Designing an antibody Fv against N-acetylmuramoyl-L-alanine amidase

Let's begin with the surface our antibody covers on its target, N-acetylmuramoyl-L-alanine amidase: one face of a helix, along with the loop and strand that follow it and the end of the chain nearby.

The target sequence is: MRKIEKIIIHCSATPPQSDIGVREIDMWHKERGWKGCGYHYVIKRDGEIQKGRGVEEIGAHTKGFNAKSIGICLVGGVDKNGKARDTKTQKQEASLRALLGELTEEFKGAEVLGHRDLDPNKECPSFDVRRWLNV

The starting Fv is: VH: QVQLVQSGAEVKKPGASVKVSCKAFGYLNKYSAIHWVRQAPGQGLEWVGWIFFGNGETNYAQKFQGRVTMTRDTSISTAYMELSRLRSDDTAVYYCARSWFGASALNIWGQGTMVTVSS VL: DIQMTQSPSSVSASVGDRVTIACRASESVSIFLNWYQQRPGKAPQLLIYAADILKSGVPSRFSGSGSGTDFTLTINSLQPEDFATYYCQQSSNSPLTFGGGTKLEIK

Predicted complex (target, then binder):
């Protein structure tokens, strides 16, 4: 089993009306020449949790951090004009908290953070994960 | 599997204090909150408060503010609830329960601790 | 405080029946509504969170619905182990508050 040190939260950078899922992300990542969906989990706008890559597979979501991390994608992250915005739905928030609870119990000691916490040039996932976790 | 095991039953006189422990067996991560919920005999559930395990921050129901103190010891994965100036209507089973990340779905519960307050 | 009102307070039903339990909040709690099952002498157990999401391992005969102030727990095709007391609980506002419970008895 891969040692997991980080659980990294991303967004799809899609507007609210684009409720895509793992199938669409898999297609888009293949179009870029990748093996398929780079995330391990995708949370749709209605809160449905979809599995991407298996947790034993190295993801393709955060340069330099993929080998020891789990990638979770929240569908959304921009407004209708393409500007970064916290677009999480209430069901996505509930599903994310539940999934993180399960993953942090499975992967003891793993740190939960957002993509932008590891890449200062990114706004993904369009909210402050560390601040959000303190609620 | 995380399991919460509570200290044993207590009998107290009015005016005394009680301190109930809740030990987690298995990993209890820094993102967990430990809640305390009580149930008087034949009655429903009443939330007392929570403690965030990562930083020790607490949130108490106003009814208990000033009489309840919640603490935790991260080195032994244990949370505590102390209730002071006990009165007969504090007689209840006191449960500890864990939530994920401060979200308040209580997904794992201790077995309960009966506290009886009688003269 | 947000008051949670459950109805009915008790119900008698047979194995195989469909049962519906209602929960009303005194003000909107959005989707922040959880359901618990408590068997006699035991601690409560989480069934449903965020109004309609089943906790992992909970049988699919349980379902939840609702948002805002009106919520429903439905149990399809009751099994012998389902005879227990059920509580709703809001997590929108402090203090967290529970409904008064619904006791489901075998008939």
């Amino acid at each position: 089993m891969r040692k997991i040190e980080k659980i990294i939260i991303h967004c799809s950078a899609t507007p609210p009306q684009s409720d895509i899922g793992v199938r669409e992300i898999d297609m888009w990542h293949k179009e870029r020449g990748w093996k398929g969906c780079g995330y391990h989990y995708v949370i749709k706008r209605d809160g449905e949790i979809q599995k991407g890559r298996g947790v034993e597979e190295i993801g393709a979501h955060t340069k330099g951090f993929n080998a020891k991390s789990i990638g979770i994608c929240l569908v959304g992250g921009v407004d209708k004009n393409g500007k970064a915005r916290d677009t999480k739905t209430q069901k996505q928030e509930a599903s994310l908290r539940a999934l993180l609870g399960e993953l942090t119990e499975e992967f003891k000691g793993a740190e939960v953070l957002g993509h932008r916490d590891l890449d200062p040039n990114k706004e993904c996932p369009s909210f402050d994960v560390r601040r959000w976790l303190n609620v | 599997q995380v399991q919460l095991v509570q200290s044993g039953a207590e009998v107290k006189k009015p005016g005394a204090s009680v301190k109930v422990s809740c030990k987690a067996f298995g990993y209890l991560n820094k993102y967990s909150a430990i809640h305390w919920v009580r149930q008087a005999p034949g009655q429903g559930l009443e939330w007392v408060g929570w403690i965030f395990f990562g930083n020790g921050e607490t949130n108490y129901a106003q009814k208990f503010q000033g009489r309840v103190t919640m603490t935790r010891d991260t080195s032994i994965s244990t949370a505590y609830m102390e209730l002071s100036r006990l009165r007969s209507d504090d007689t209840a089973v006191y449960y500890c329960a864990r939530s994920w990340f401060g979200a308040s779905a209580l997904n794992i519960w201790g077995q309960g601790t009966m506290v009886t307050v009688s003269s | 405080d947000i008051q949670m009102t459950q109805s009915p307070s008790s119900v008698s039903a047979s194995v195989g029946d469909r049962v519906t339990i209602a929960c009303r909040a005194s003000e909107s709690v959005s989707i922040f509504l959880n359901w618990y099952q408590q068997r006699p002498g035991k601690a409560p157990q989480l069934l449903i969170y965020a109004a309609d999401i089943l906790k992992s391992g909970v049988p699919s005969r349980f379902s939840g619905s609702g948002s805002g102030t009106d919520f429903t727990l439905t149990i399809n095709s009751l099994q012998p182990e389902d005879f227990a007391t059920y509580y709703c609980q809001q997590s929108s506002n402090s203090p967290l508050t529970f409904g008064g419970g619904t006791k489901l008895e075998i008939k």

Residues are numbered sequentially along each chain, without an antibody numbering scheme. Every structure and every effect on binding here is computed rather than measured. Each trial edits the best design so far, which I'll call the parent sequence.

Trial 1 pairs heavy-chain W100F and F101H in CDR-H3. The tryptophan lies against target A98, G101 and E102, and the phenylalanine against target R97, L100, G101 and L133. Scoring places the pair above the parent sequence in predicted binding, so both are kept. The new F100 takes over the patch that F101 covered, while H101 retains a backbone hydrogen bond to target R97. A phenyl ring may reach this largely nonpolar patch more comfortably from position 100, though we can't separate the edits.

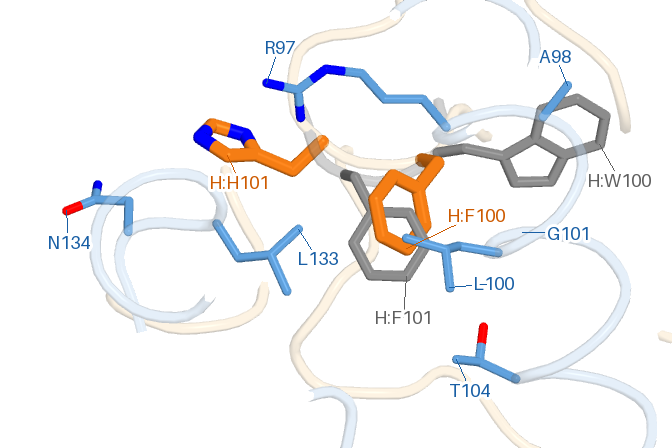
Heavy-chain W100F and F101H beside target R97, L100, G101 and L133, with old side chains gray, new ones orange and target residues blue. Each close-up shows one of several predicted models, with close polar atoms joined by dashes; the discussion ignores those that don't recur across predictions.

Trial 2 brings light-chain S30R and A50E. The serine hydrogen-bonds to target Q90, and the alanine just grazes target K91 and A94. Introduced into the binder, these edits give a predicted affinity that is severely compromised, and both are dropped. The antibody can't be placed reliably, so there are no contacts to explain why.

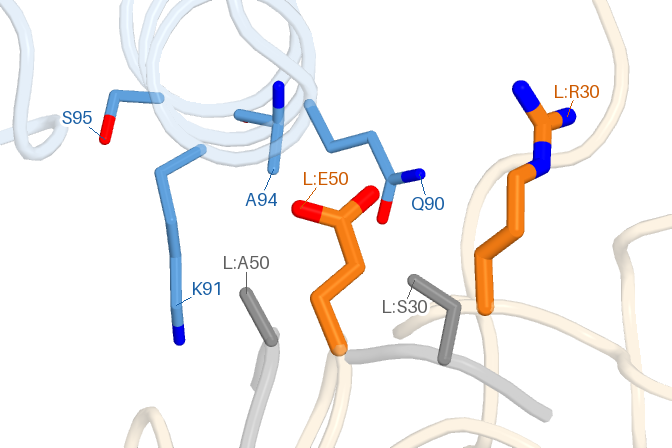
Light-chain S30R and A50E near target Q90, K91, A94 and S95.

Trial 3 combines heavy-chain H101F and G102K. The histidine has its backbone bond to target R97, which the glycine only brushes. Scoring suggests essentially unchanged binding in the model, and the parent sequence stays. The antibody shifts: F101 meets target R97, L100 and L133, and K102 bonds to the backbone of target N134. Meanwhile, heavy-chain F100 gives up target R97 and L100 and picks up E105, so gains and losses may cancel.

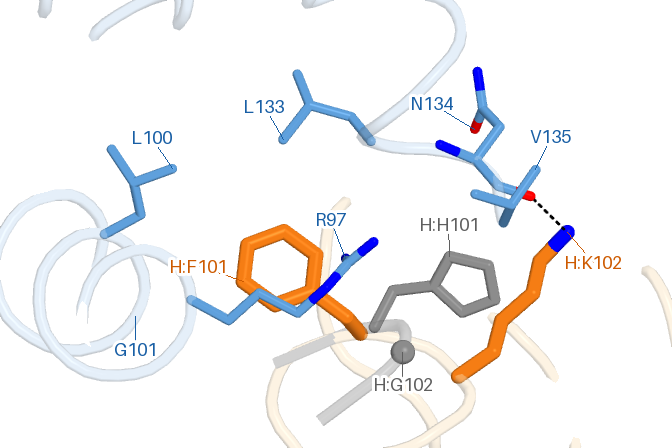
Heavy-chain H101F and G102K with target R97, L100, L133 and N134.

Trial 4 is heavy-chain H101V, at that same backbone link to target R97. Taken alone, this variant is predicted to bind far less tightly than the parent sequence, and it is set aside. No dependable arrangement of the complex emerges. Valine branches close to the backbone and might strain the loop, but that is conjecture.

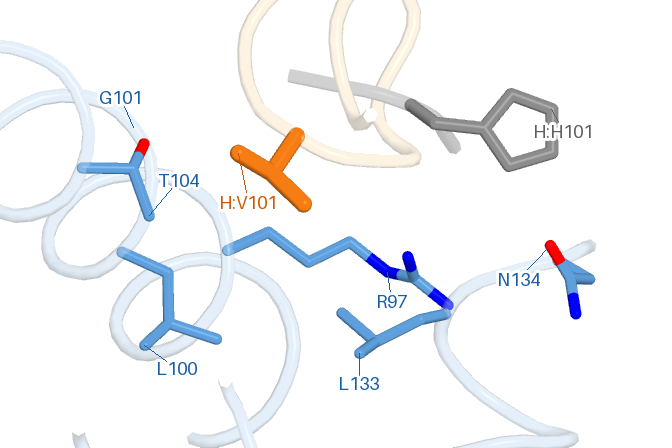
Heavy-chain H101V near target R97, L100, L133 and N134.

Trial 5 is heavy-chain A105M, at a CDR-H3 alanine with no consistent contact with the target. With methionine installed, we expect a superior binder, and the edit carries forward. M105 reaches target A98, and elsewhere heavy-chain F52 now meets target V135. Here a single edit earns the credit, probably because its long, flexible, nonpolar side chain spans a gap that alanine leaves open.

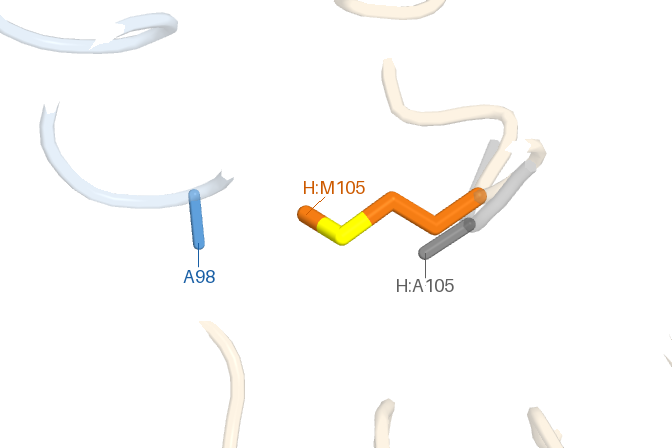
Heavy-chain A105M and target A98.

Trial 6 joins heavy-chain Y31M to light-chain F32Q. The tyrosine nestles among target T104, V112, L133 and V135 and hydrogen-bonds to the V112 backbone, while the phenylalanine rests on target Q90. Predicted binding falls below that of the parent sequence, and neither edit stays. M31 keeps only target L133, Q32 hardly reaches Q90, and heavy-chain F52 loses target V135. Removing the rings plausibly thins the interface, though either edit could dominate.

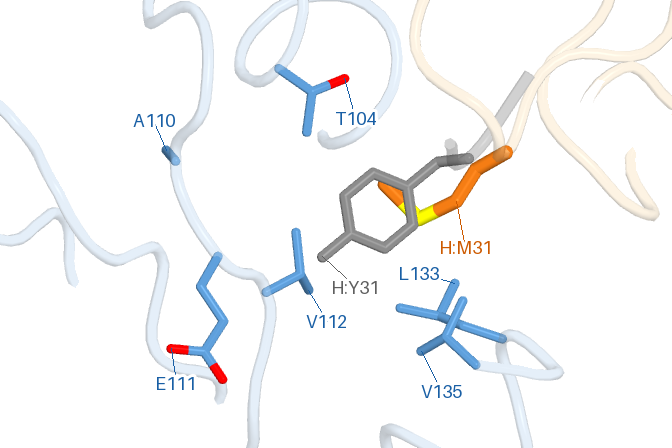
Heavy-chain Y31M among target T104, V112, L133 and V135.

Trial 7 makes heavy-chain S32A and F100W. The serine has no regular partner on the target, and the phenylalanine covers target R97, L100, G101 and L133. Together the edits reduce the computed affinity, so we keep the parent sequence. A32 remains uninvolved, while W100 touches the same patch and adds target T104. These contacts don't explain the loss, although the larger ring may fit less comfortably.

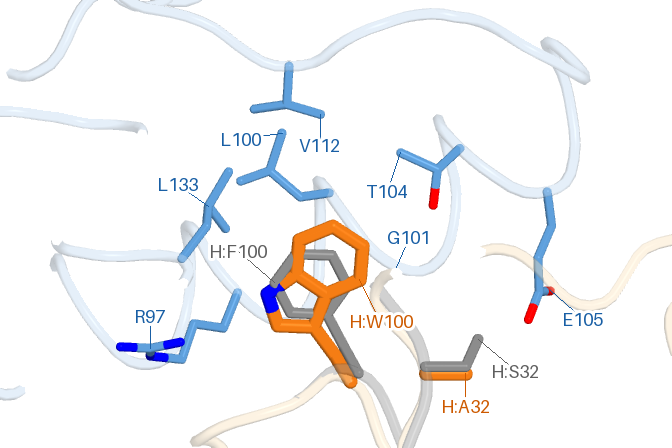
Heavy-chain S32A and F100W with target R97, L100, G101, T104 and L133.

Trial 8 makes heavy-chain Y27F and F100Q. The tyrosine leans on target K108 and bonds to the backbone of target G109, and the phenylalanine occupies its familiar patch. Scoring predicts much poorer binding, and the pair is discarded. There is no trustworthy bound structure to inspect. Chemically, one edit removes a hydroxyl and the other replaces a nonpolar ring with an amide, and either could be costly.

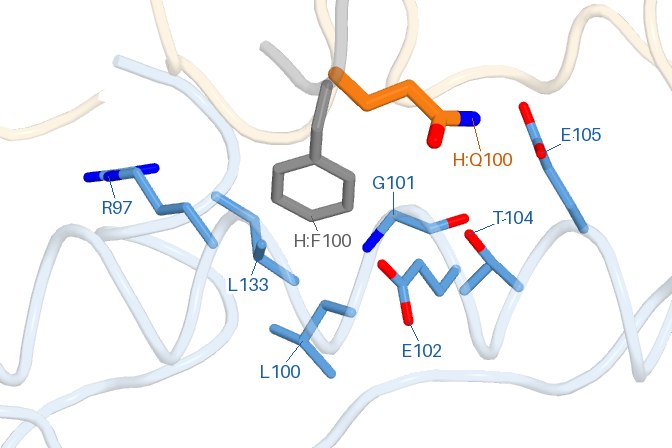
Heavy-chain F100Q near target R97, L100, G101 and L133.

Trial 9 couples heavy-chain F52L with F100W. F52, in CDR-H2, touches target V135, while F100 sits over target L100 and its neighbors. By prediction, this variant may well bind less tightly than the parent sequence, which stands. Leucine still reaches V135, and tryptophan holds the patch while adding a hydrogen bond to target T104. Again the contacts offer no explanation. Tryptophan is shared with trial 7, which makes it a suspect, but it is not tested alone.

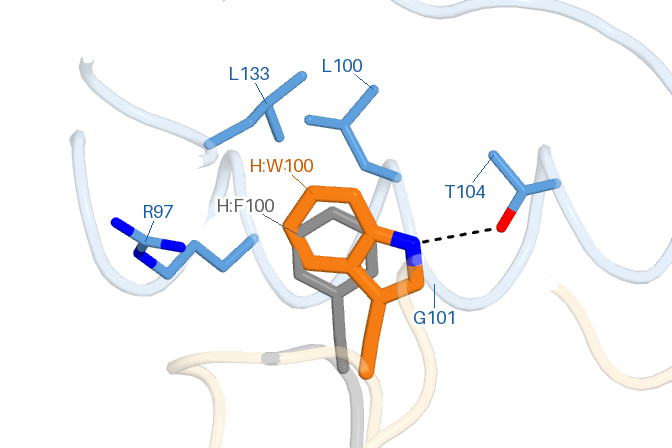
Heavy-chain F100W beside target R97, L100, G101, T104 and L133.

Trial 10 turns to light-chain I31V and F32W in CDR-L1. The isoleucine contacts target Q90 and K91, and the phenylalanine contacts Q90. With these installed, the modelled binder proves superior, and both join the parent sequence. Valine preserves its predecessor's contacts, and tryptophan extends to target A94. Heavy-chain M105 also reaches A94, and light-chain Y49 gains a hydrogen bond to target S95. The pair seems to seat the antibody more snugly along the helix.

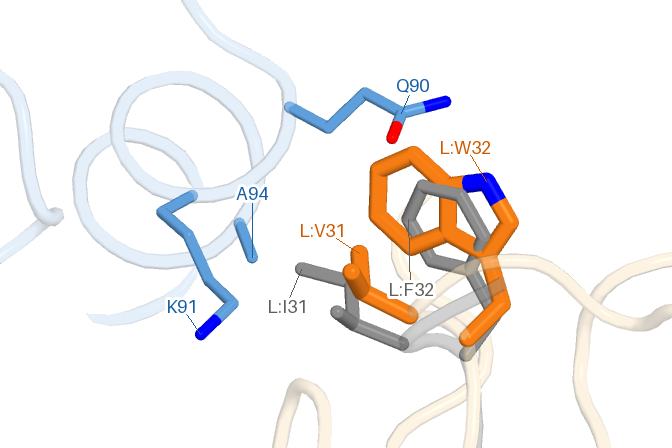
Light-chain I31V and F32W beside target Q90, K91 and A94.

Trial 11 combines heavy-chain F100D with light-chain A50S. The phenylalanine lies across target R97, L100, G101 and L133, and the alanine skims target K91 and A94. The calculation puts binding far below that of the parent sequence, and neither edit is retained. The complex is too uncertain to read contacts from. I would suspect the cost of burying a carboxylate against leucines, although the serine may contribute.

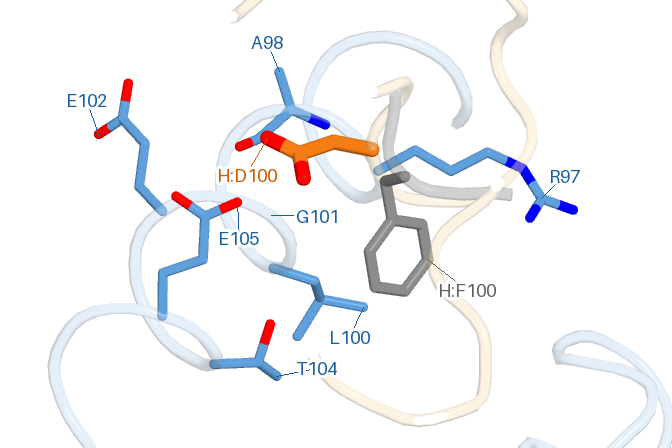
Heavy-chain F100D, laid onto the earlier design's pose, near target R97, L100, G101 and E102.

Trial 12 pairs heavy-chain L106F with light-chain S30E. The leucine makes no lasting contact with the target, and the serine hydrogen-bonds to target Q90. Introduced together, they improve the predicted affinity, and both carry forward. F106 still has no steady partner, E30 still bonds to Q90, and heavy-chain M105 loses target A94, so the contacts don't account for the gain. Glutamate might complement nearby target K91, or phenylalanine might brace CDR-H3 from within.

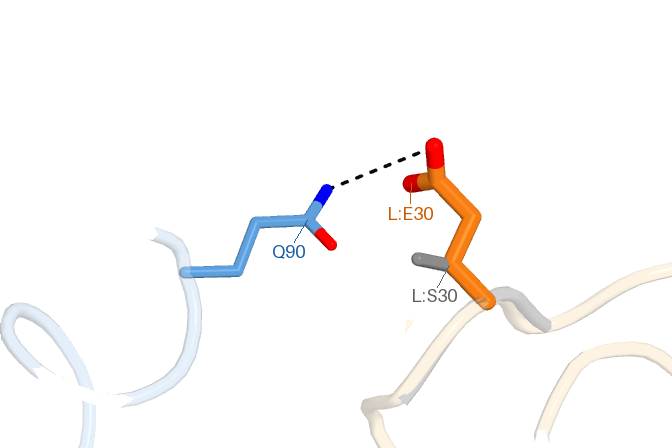
Light-chain S30E and target Q90.

Trial 13 makes heavy-chain R98H and A103D. The arginine bonds to the backbone of target G101, and the alanine rests against target R97. Scoring points to far weaker predicted binding, so the parent sequence holds. H98 loses steady contact with the target, and D103 touches R97 without forming a salt bridge. Light-chain A50 gains a backbone bond to target K91, but light-chain Y49 and I53 lose target S95 and G47, respectively. The disturbance appears to spread from CDR-H3 across the interface.

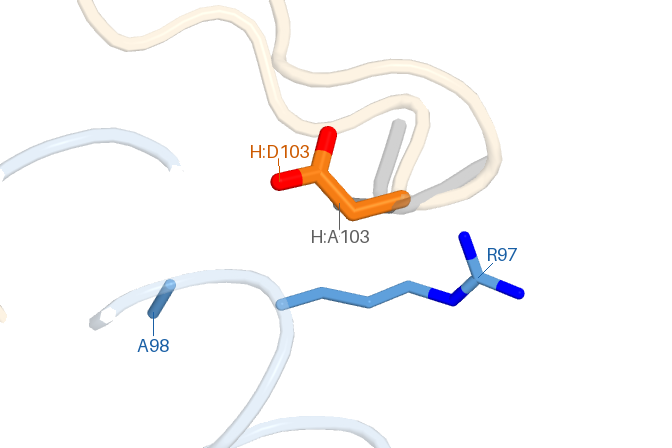
Heavy-chain A103D beside target R97 and A98.

Trial 14 combines heavy-chain H101V with light-chain E30S. The histidine's backbone bonds to target R97, and the glutamate bonds to target Q90. This variant is expected to bind less tightly than the parent sequence and is not adopted. Both bonds survive and valine adds a contact with target L133, but light-chain Y49 loses its bond to target S95, and light-chain I53 leaves target G47. Trial 4 makes valine the likelier cause, though losing the glutamate could matter too.

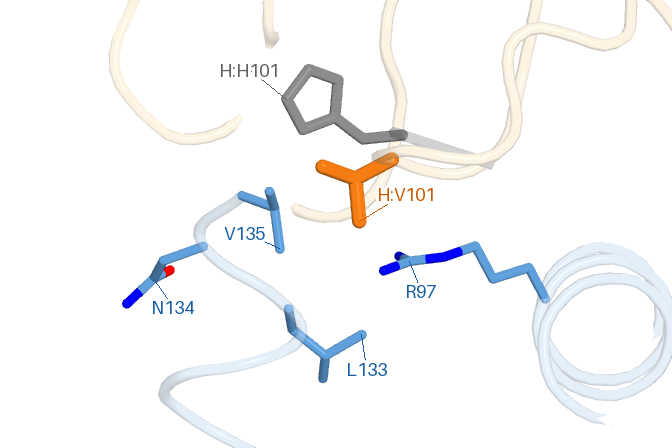
Heavy-chain H101V with target R97, L133, N134 and V135.

The best design, then, comes from trial 12. It carries heavy-chain W100F, F101H, A105M and L106F, with light-chain S30E, I31V and F32W. Its interface is modelled with confidence, and its predicted binding is far better than at the start.

Its sequence is: VH: QVQLVQSGAEVKKPGASVKVSCKAFGYLNKYSAIHWVRQAPGQGLEWVGWIFFGNGETNYAQKFQGRVTMTRDTSISTAYMELSRLRSDDTAVYYCARSFHGASMFNIWGQGTMVTVSS VL: DIQMTQSPSSVSASVGDRVTIACRASESVEVWLNWYQQRPGKAPQLLIYAADILKSGVPSRFSGSGSGTDFTLTINSLQPEDFATYYCQQSSNSPLTFGGGTKLEIK

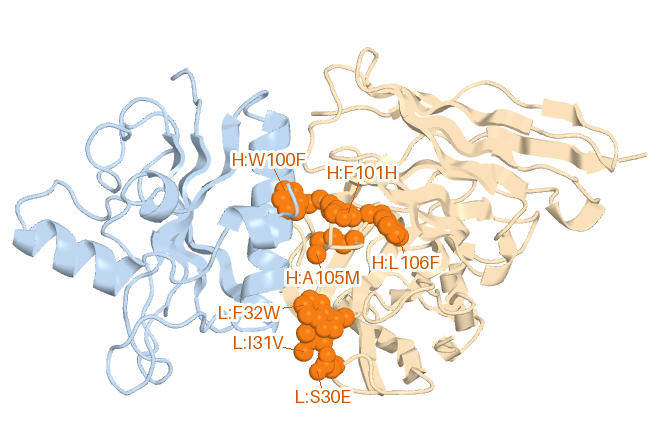
The whole final complex, with the target pale blue, the binder pale orange and side chains that differ from the start as orange spheres.

So what does this target want? At the center, the predictions favor phenylalanine at heavy-chain 100, covering target R97, L100, G101 and L133. Around it they favor heavy-chain R98 bonding to the helix backbone, H101 holding target R97 through its own backbone, and a long nonpolar side chain, methionine, at 105 to reach target A98. Heavy-chain aromatics Y27, Y31 and F52 cover the flank around target K108, V112 and V135. Near target Q90 and K91, the favored light-chain combination is acidic E30, compact V31 and broad W32, supported by a salt bridge from D52 to target K91 and a hydrogen bond from Y49 to target S95.

The predictions disfavor valine at heavy-chain 101. On the less certain evidence of paired edits, they also argue against glutamine, aspartate or tryptophan at heavy-chain 100, against removing the rings at heavy-chain 31 and light-chain 32, and against the charge changes of light-chain S30R with A50E or heavy-chain R98H with A103D.